Biochemist: The target is the bacterial UPF0102 protein H6739_17120: MPSARRRAAYRAGLDAEERVAEHLEAAGWRIIARRWRGGRGELDLIARDGSRLRFVEVKLRQPGDPVGLECVSGHKLRRLRSAAEAFLMGYDGPLREACLMVALVEPGPDGVAIHLLDDPD

The starting nanobody, numbered sequentially along the chain, is: QVQLQESGGGLVQAGGSLRLSCAASGSSVSTSTITWYRQAPGKQREWVATMLTNGNTNYASSVEGRFTLSRDNAKNTVYLQMNSLKPEDTAVYYCNLIRRGDEYWGQGTQVTVSS

Backbone model:
Amino acid sequence: MPSARRRAAYRAGLDAEERVAEHLEAAGWRIIARRWRGGRGELDLIARDGSRLRFVEVKLRQPGDPVGLECVSGHKLRRLRSAAEAFLMGYDGPLREACLMVALVEPGPDGVAIHLLDDPD
Amino acid sequence: QVQLQESGGGLVQAGGSLRLSCAASGSSVSTSTITWYRQAPGKQREWVATMLTNGNTNYASSVEGRFTLSRDNAKNTVYLQMNSLKPEDTAVYYCNLIRRGDEYWGQGTQVTVSS
């Protein structure tokens, strides 16, 4: 049977995703999809600001975890890019910019801190 | 000019169903990304569901299994079928259309679910 720890970890992941969505919307982004599956992967959030898109991976950071984009393995990045390409096949319109983004969520005593890291390639 | 008109809102008892319509003019729904958002009084606008141009659909976890997107290209209309409605689904529902990077909104339609 599922443990209370497993259920708590699942809910923590959902909470982190919601906090990132709120953070992105406060910064002017609009969420247009969540937990989007396509290609060989899944994107936690897809956000739009005019002609720009961000394909967002939410990562709950633990003490001692690496910072920056190296926090996501090359294998994971390939899966995220595959999903982003699949999304773009159904997305109409000229884009000026589309890239992956990693949102690092750091829990703290006064809530969470969110750090947004673009992958320009 | 692209215009969107939502309809189909109203008052319904919990457990009931409504079908919202988003009729577009000036752009084809078949070549556009259609998104539904909702906003309850005093709350932030919430993403509900998205239909891509290839017909792929994606739903918020709070509505998955209860809400279904569809489109009728001949009527240039996207539908949101809402089943098993709950009081927490009460909100103004907005249709959003994205085409060629531009974004368009309807005026919204009120959905009220009574217990």

Structural biologist: Every structure and every change in binding here is a prediction rather than a measurement.

Biochemist: What does N58S do? In the binder's CDR2, Asn58 hydrogen-bonds to the backbone of target Arg34 and rests against target Trp36.

Structural biologist: Computed binding goes down. The variant has no reliable pose, so I can only suggest that serine is too short to do both jobs.

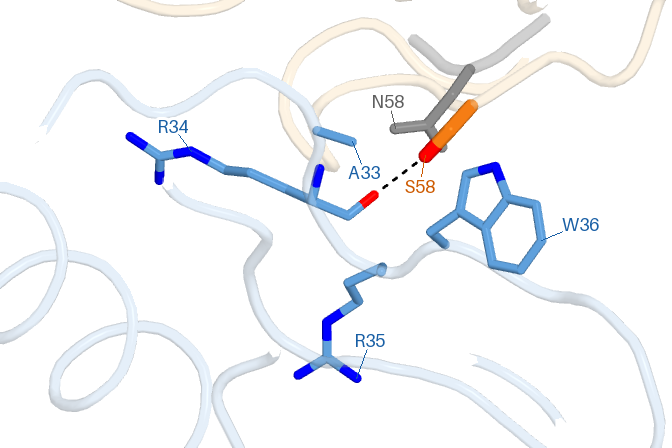
N58S near target Arg34 and Trp36, with the old side chain gray, the new one orange and target residues blue. In every panel, a dashed line is a polar contact in that particular model; the text follows the consensus of the predictions, so the two can differ.

Biochemist: And G101S, in CDR3? The glycine's backbone hydrogen-bonds to target Arg48.

Structural biologist: A large predicted gain makes this the current lead. The serine only grazes target Pro94 and the Arg48 bond disappears, so the contacts don't explain it. Replacing a flexible glycine might steady the loop.

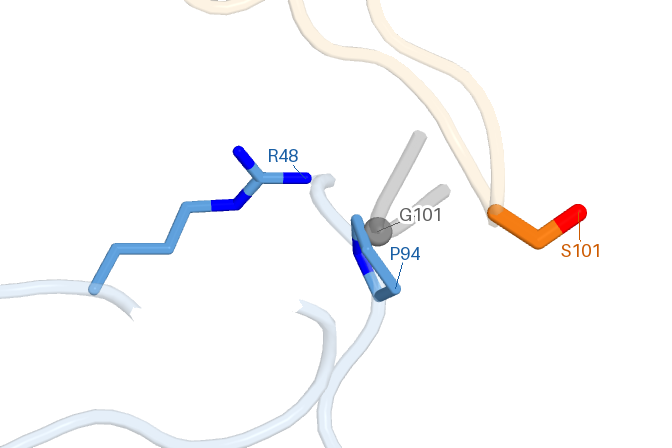
G101S with target Arg48 and Pro94.

Biochemist: Next is T33S, in CDR1, where threonine lies against target Tyr91.

Structural biologist: The modelled interface deteriorates sharply, and no dependable pose emerges. Serine lacks only threonine's methyl group, which may be what fits against the tyrosine.

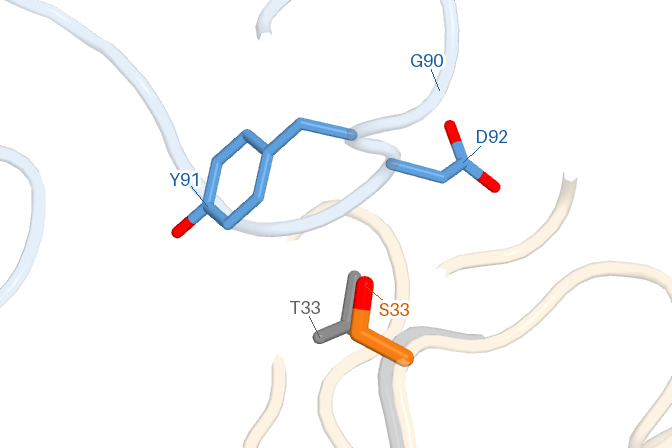
T33S beside target Gly90, Tyr91 and Asp92.

Biochemist: What about I98M? This CDR3 isoleucine leans on target Arg48.

Structural biologist: It is predicted to strengthen binding and joins Ser101 in the current lead. Methionine keeps Arg48 and also reaches target Pro94, probably because it is longer and more flexible. Binder Thr33 also gains a hydrogen bond to the backbone of target Asp92.

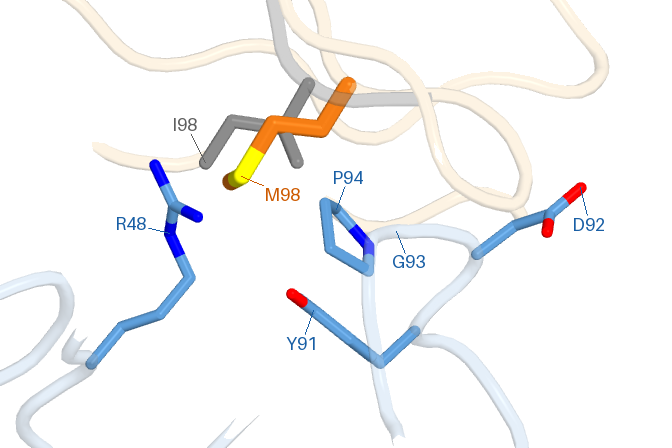
I98M with target Arg48, Tyr91 and Pro94.

Biochemist: How does N58S fare in this background? Asn58 now touches target Ala33 as well as Trp36, and still bonds to the Arg34 backbone.

Structural biologist: It brings a large predicted loss. Serine keeps the hydrogen bond but leaves Ala33 and Trp36, suggesting that the bond alone is not enough.

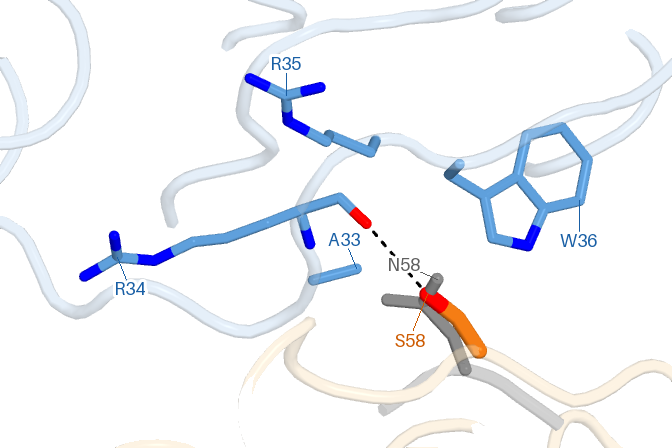
N58S beside target Ala33, Arg34 and Trp36.

Biochemist: Then T35I, in CDR1, where threonine makes no lasting contact with the target?

Structural biologist: The modelled interface improves, and the current lead now carries Ile35, Met98 and Ser101. Isoleucine settles against Ile32 on a target strand, plausibly adding hydrophobic contact where the smaller, polar threonine offered little.

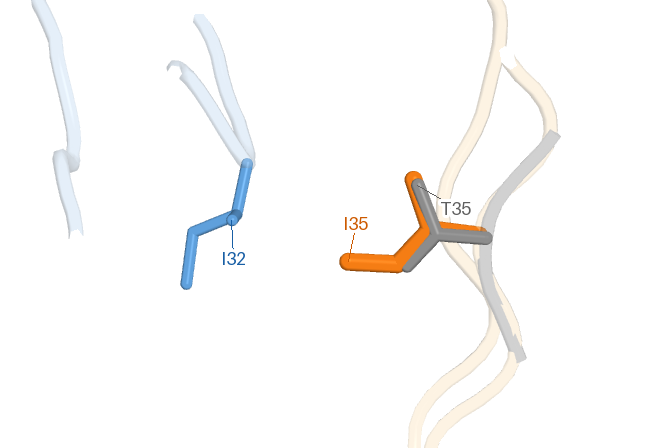
T35I next to target Ile32.

Biochemist: T50I makes the same swap in CDR2. That threonine hydrogen-bonds to the backbone of target Ile32.

Structural biologist: Computed binding goes down steeply. Isoleucine meets target Phe87 but has no hydroxyl for the bond. The new packing apparently cannot make up for leaving that backbone group without its partner.

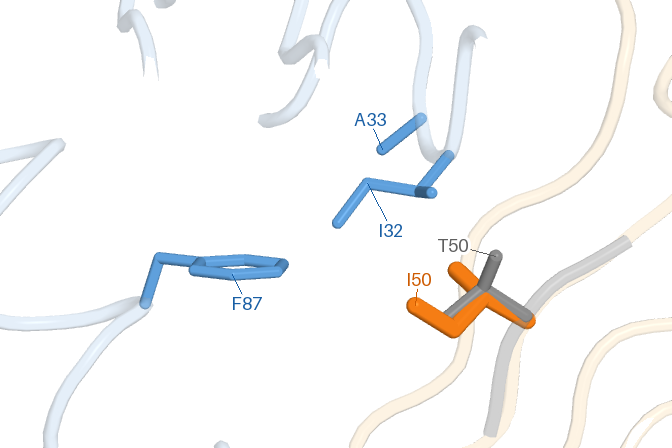
T50I with target Ile32, Ala33 and Phe87.

Biochemist: What happens with N54A? Asn54, in CDR2, only brushes target Gly90.

Structural biologist: The predicted loss is large. Alanine has no persistent target contact, and binder Thr53 stops packing against Gly90. So faint an original contact hardly explains this, though asparagine may help shape the loop.

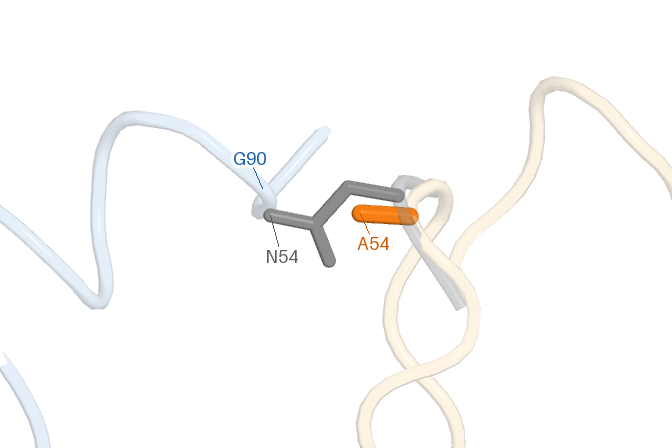
N54A near target Gly90.

Biochemist: And T53S next door? Thr53 hydrogen-bonds to the backbone of target Gly90 through both its main chain and its side chain, and sits against Gly90 and Asp92.

Structural biologist: Computed binding is essentially unchanged, and the current lead keeps threonine. Serine preserves the Gly90 bonds and trades the packing for a hydrogen bond to Asp92. The hydroxyl seems to matter more than the methyl.

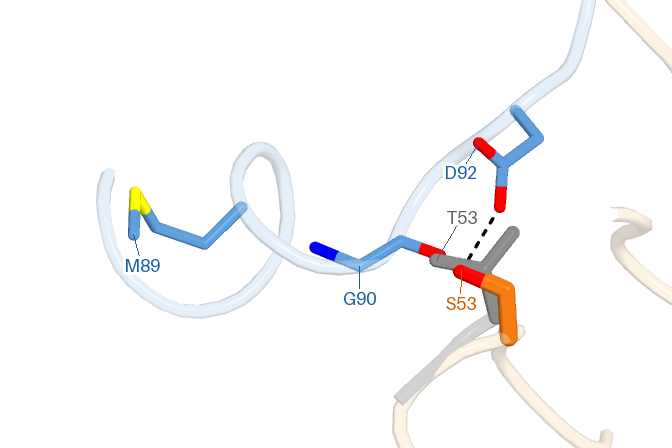
T53S with target Gly90 and Asp92.

Biochemist: What does N58L do, given the asparagine's bond to target Arg34 and contact with Trp36?

Structural biologist: It is predicted to weaken binding greatly. Leucine lies against target Ala33 and Trp36 but cannot make the hydrogen bond. Serine keeps the bond without the packing, so this position probably needs both.

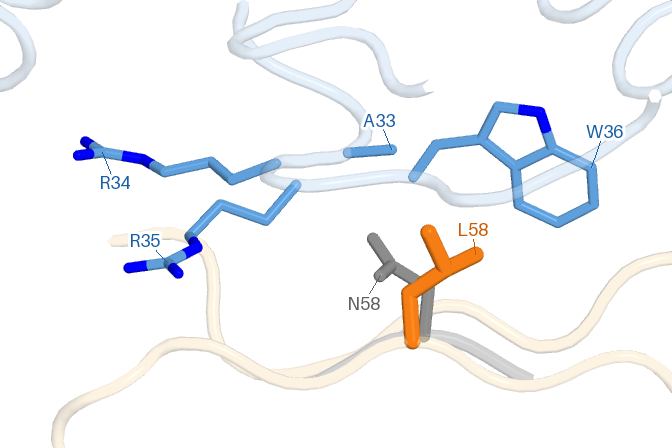
N58L beside target Ala33, Arg34 and Trp36.

Biochemist: How about N54R, replacing the asparagine that skims target Gly90?

Structural biologist: The modelled interface deteriorates. Arginine reaches Met89 on the target helix, but that evidently does not replace whatever asparagine contributes.

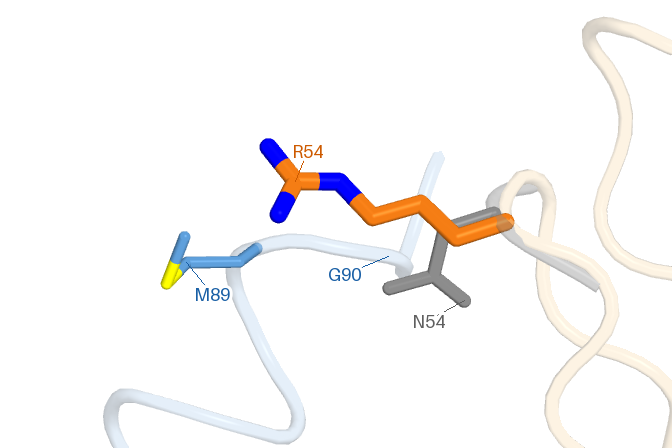
N54R with target Met89 and Gly90.

Biochemist: The next step is L52T. This CDR2 leucine nestles among target Trp36, Phe87 and Gly90.

Structural biologist: That gives a predicted loss. Threonine holds Phe87 and Gly90 but loses Trp36, and is probably too short and polar to span this aromatic patch.

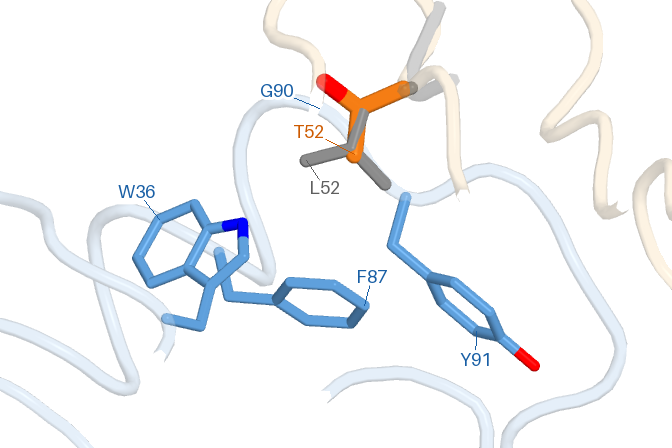
L52T among target Trp36, Phe87 and Gly90.

Biochemist: And R99K, in CDR3? In the current lead, Arg99 has only glancing contact with target Asp92 and Gly93.

Structural biologist: There is no appreciable predicted change, so arginine stays. Lysine keeps the positive charge and the same light contacts, suggesting that little depends on arginine's particular shape.

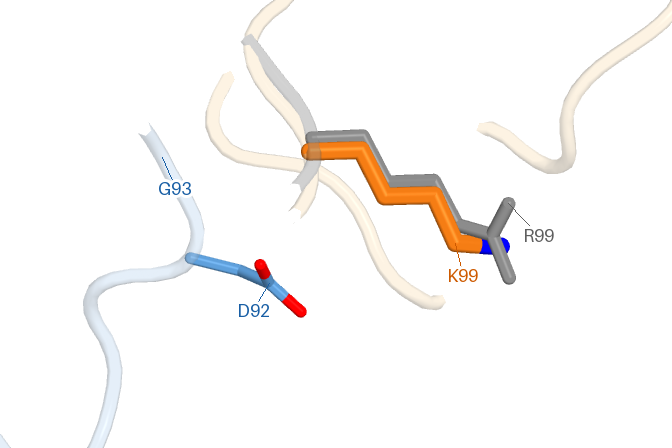
R99K near target Asp92 and Gly93.

Biochemist: What about E103Y? This CDR3 glutamate forms salt bridges with target Arg30 and Arg48.

Structural biologist: Computed binding goes down heavily, and the variant cannot be placed with confidence. A neutral, bulky tyrosine cannot form salt bridges, so losing the charge that complements those arginines is a likely cause.

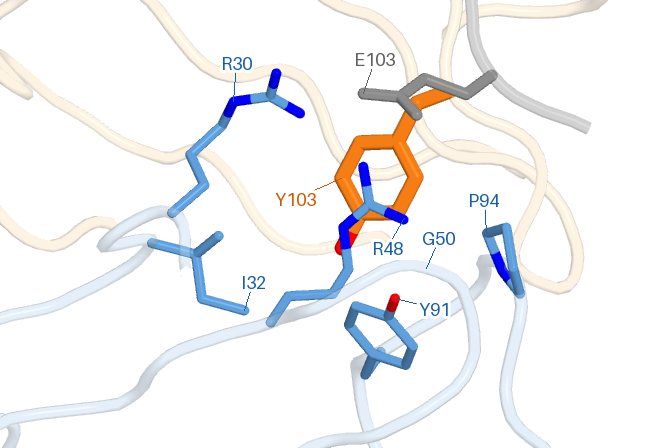
E103Y laid onto the earlier design's pose, with target Arg30 and Arg48.

Biochemist: Then T33H? Thr33 rests on target Tyr91 and bonds to the Asp92 backbone.

Structural biologist: The modelled interface deteriorates markedly. Histidine touches target Phe87 and Tyr91 but loses the bond, and binder Met98 slips off target Pro94. With both serine and histidine faring badly, the site appears to suit threonine's size and shape.

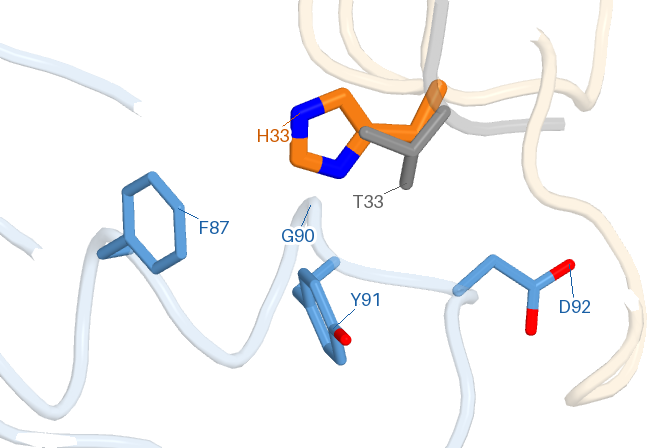
T33H with target Phe87, Tyr91 and Asp92.

Biochemist: T50N puts another polar side chain where threonine bonds to the backbone of target Ile32. What follows?

Structural biologist: It is predicted to weaken binding. Asparagine loses the bond and only grazes target Ile32, Ala33, Trp36 and Phe87. Isoleucine loses that bond too, so a well-placed hydroxyl seems to count for more than polarity alone.

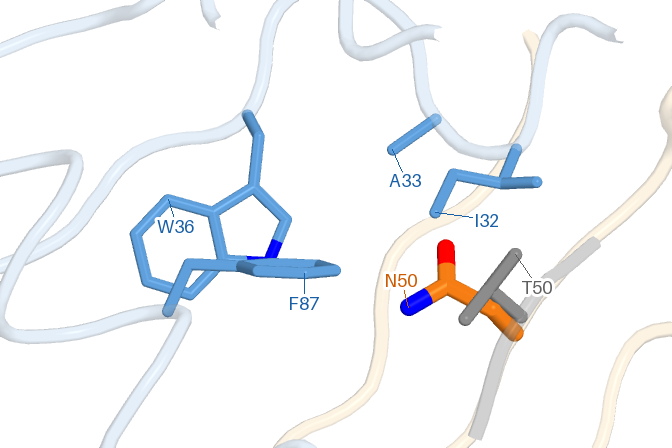
T50N among target Ile32, Ala33, Trp36 and Phe87.

Biochemist: And N54D, again at the light contact with target Gly90?

Structural biologist: Computed binding goes down. Aspartate makes no stable target contact, despite resembling asparagine in shape. Small, positive and negative replacements all do worse, which hints at a role for the neutral amide that the contacts don't reveal.

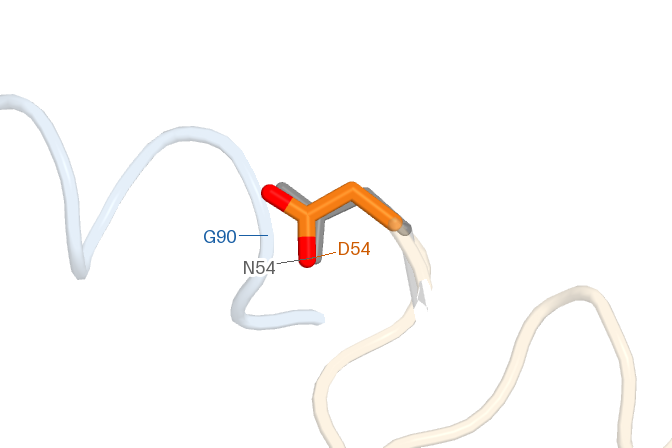
N54D near target Gly90.

Biochemist: What does L52Y do to the leucine's spot among target Trp36, Phe87 and Gly90?

Structural biologist: It causes a large predicted loss and leaves no trustworthy pose. Tyrosine may be too bulky for a space that threonine underfills.

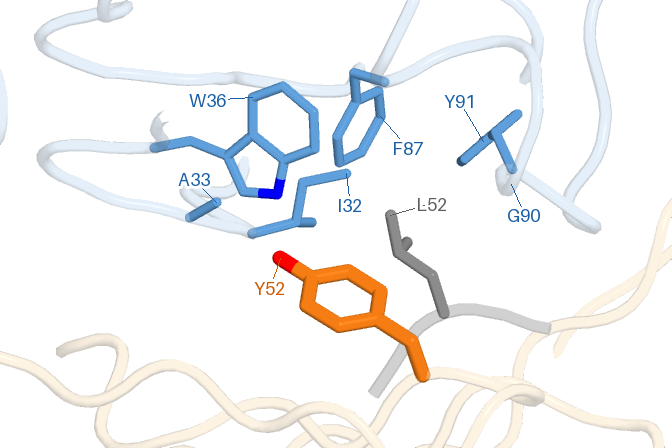
L52Y with target Trp36, Phe87 and Gly90.

Biochemist: Which design is best overall?

Structural biologist: The one with T35I+I98M+G101S. It shows a large predicted gain over the start, and its interface is modelled with confidence: QVQLQESGGGLVQAGGSLRLSCAASGSSVSTSTIIWYRQAPGKQREWVATMLTNGNTNYASSVEGRFTLSRDNAKNTVYLQMNSLKPEDTAVYYCNLMRRSDEYWGQGTQVTVSS

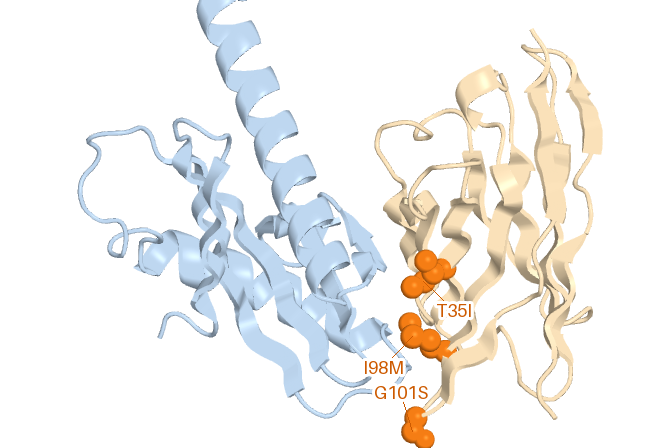
The whole final complex, with the target pale blue, the binder pale orange and the side chains that differ from the start as orange spheres.

Biochemist: So what does this target want from a binder?

Structural biologist: Along the target stretch from Ile31 to Arg34, the predictions favor backbone hydrogen bonds combined with close packing. Binder Thr50 supplies a hydroxyl, Asn58 an amide that both bonds and packs, and Ile35 a hydrophobic contact. Framework Tyr37 and Trp47 also bond and pack here, though no step tests them.

They favor a medium hydrophobic side chain, binder Leu52, against target Trp36 and Phe87. Around target Gly90 to Asp92, they favor threonine at binder position 33 and a small hydroxyl side chain at 53. Target Arg30 and Arg48 suit the negative charge of binder Glu103, while flexible Met98 spans target Arg48, Tyr91 and Pro94. Binder Ser101 and Asn54 are preferred for less clear reasons, and position 99 accepts arginine or lysine.

The predictions argue against trading backbone hydrogen bonds for hydrophobic contact at binder positions 50 and 58, shrinking or enlarging the side chains at 33 and 52, replacing Asn54, and giving up the charge at 103.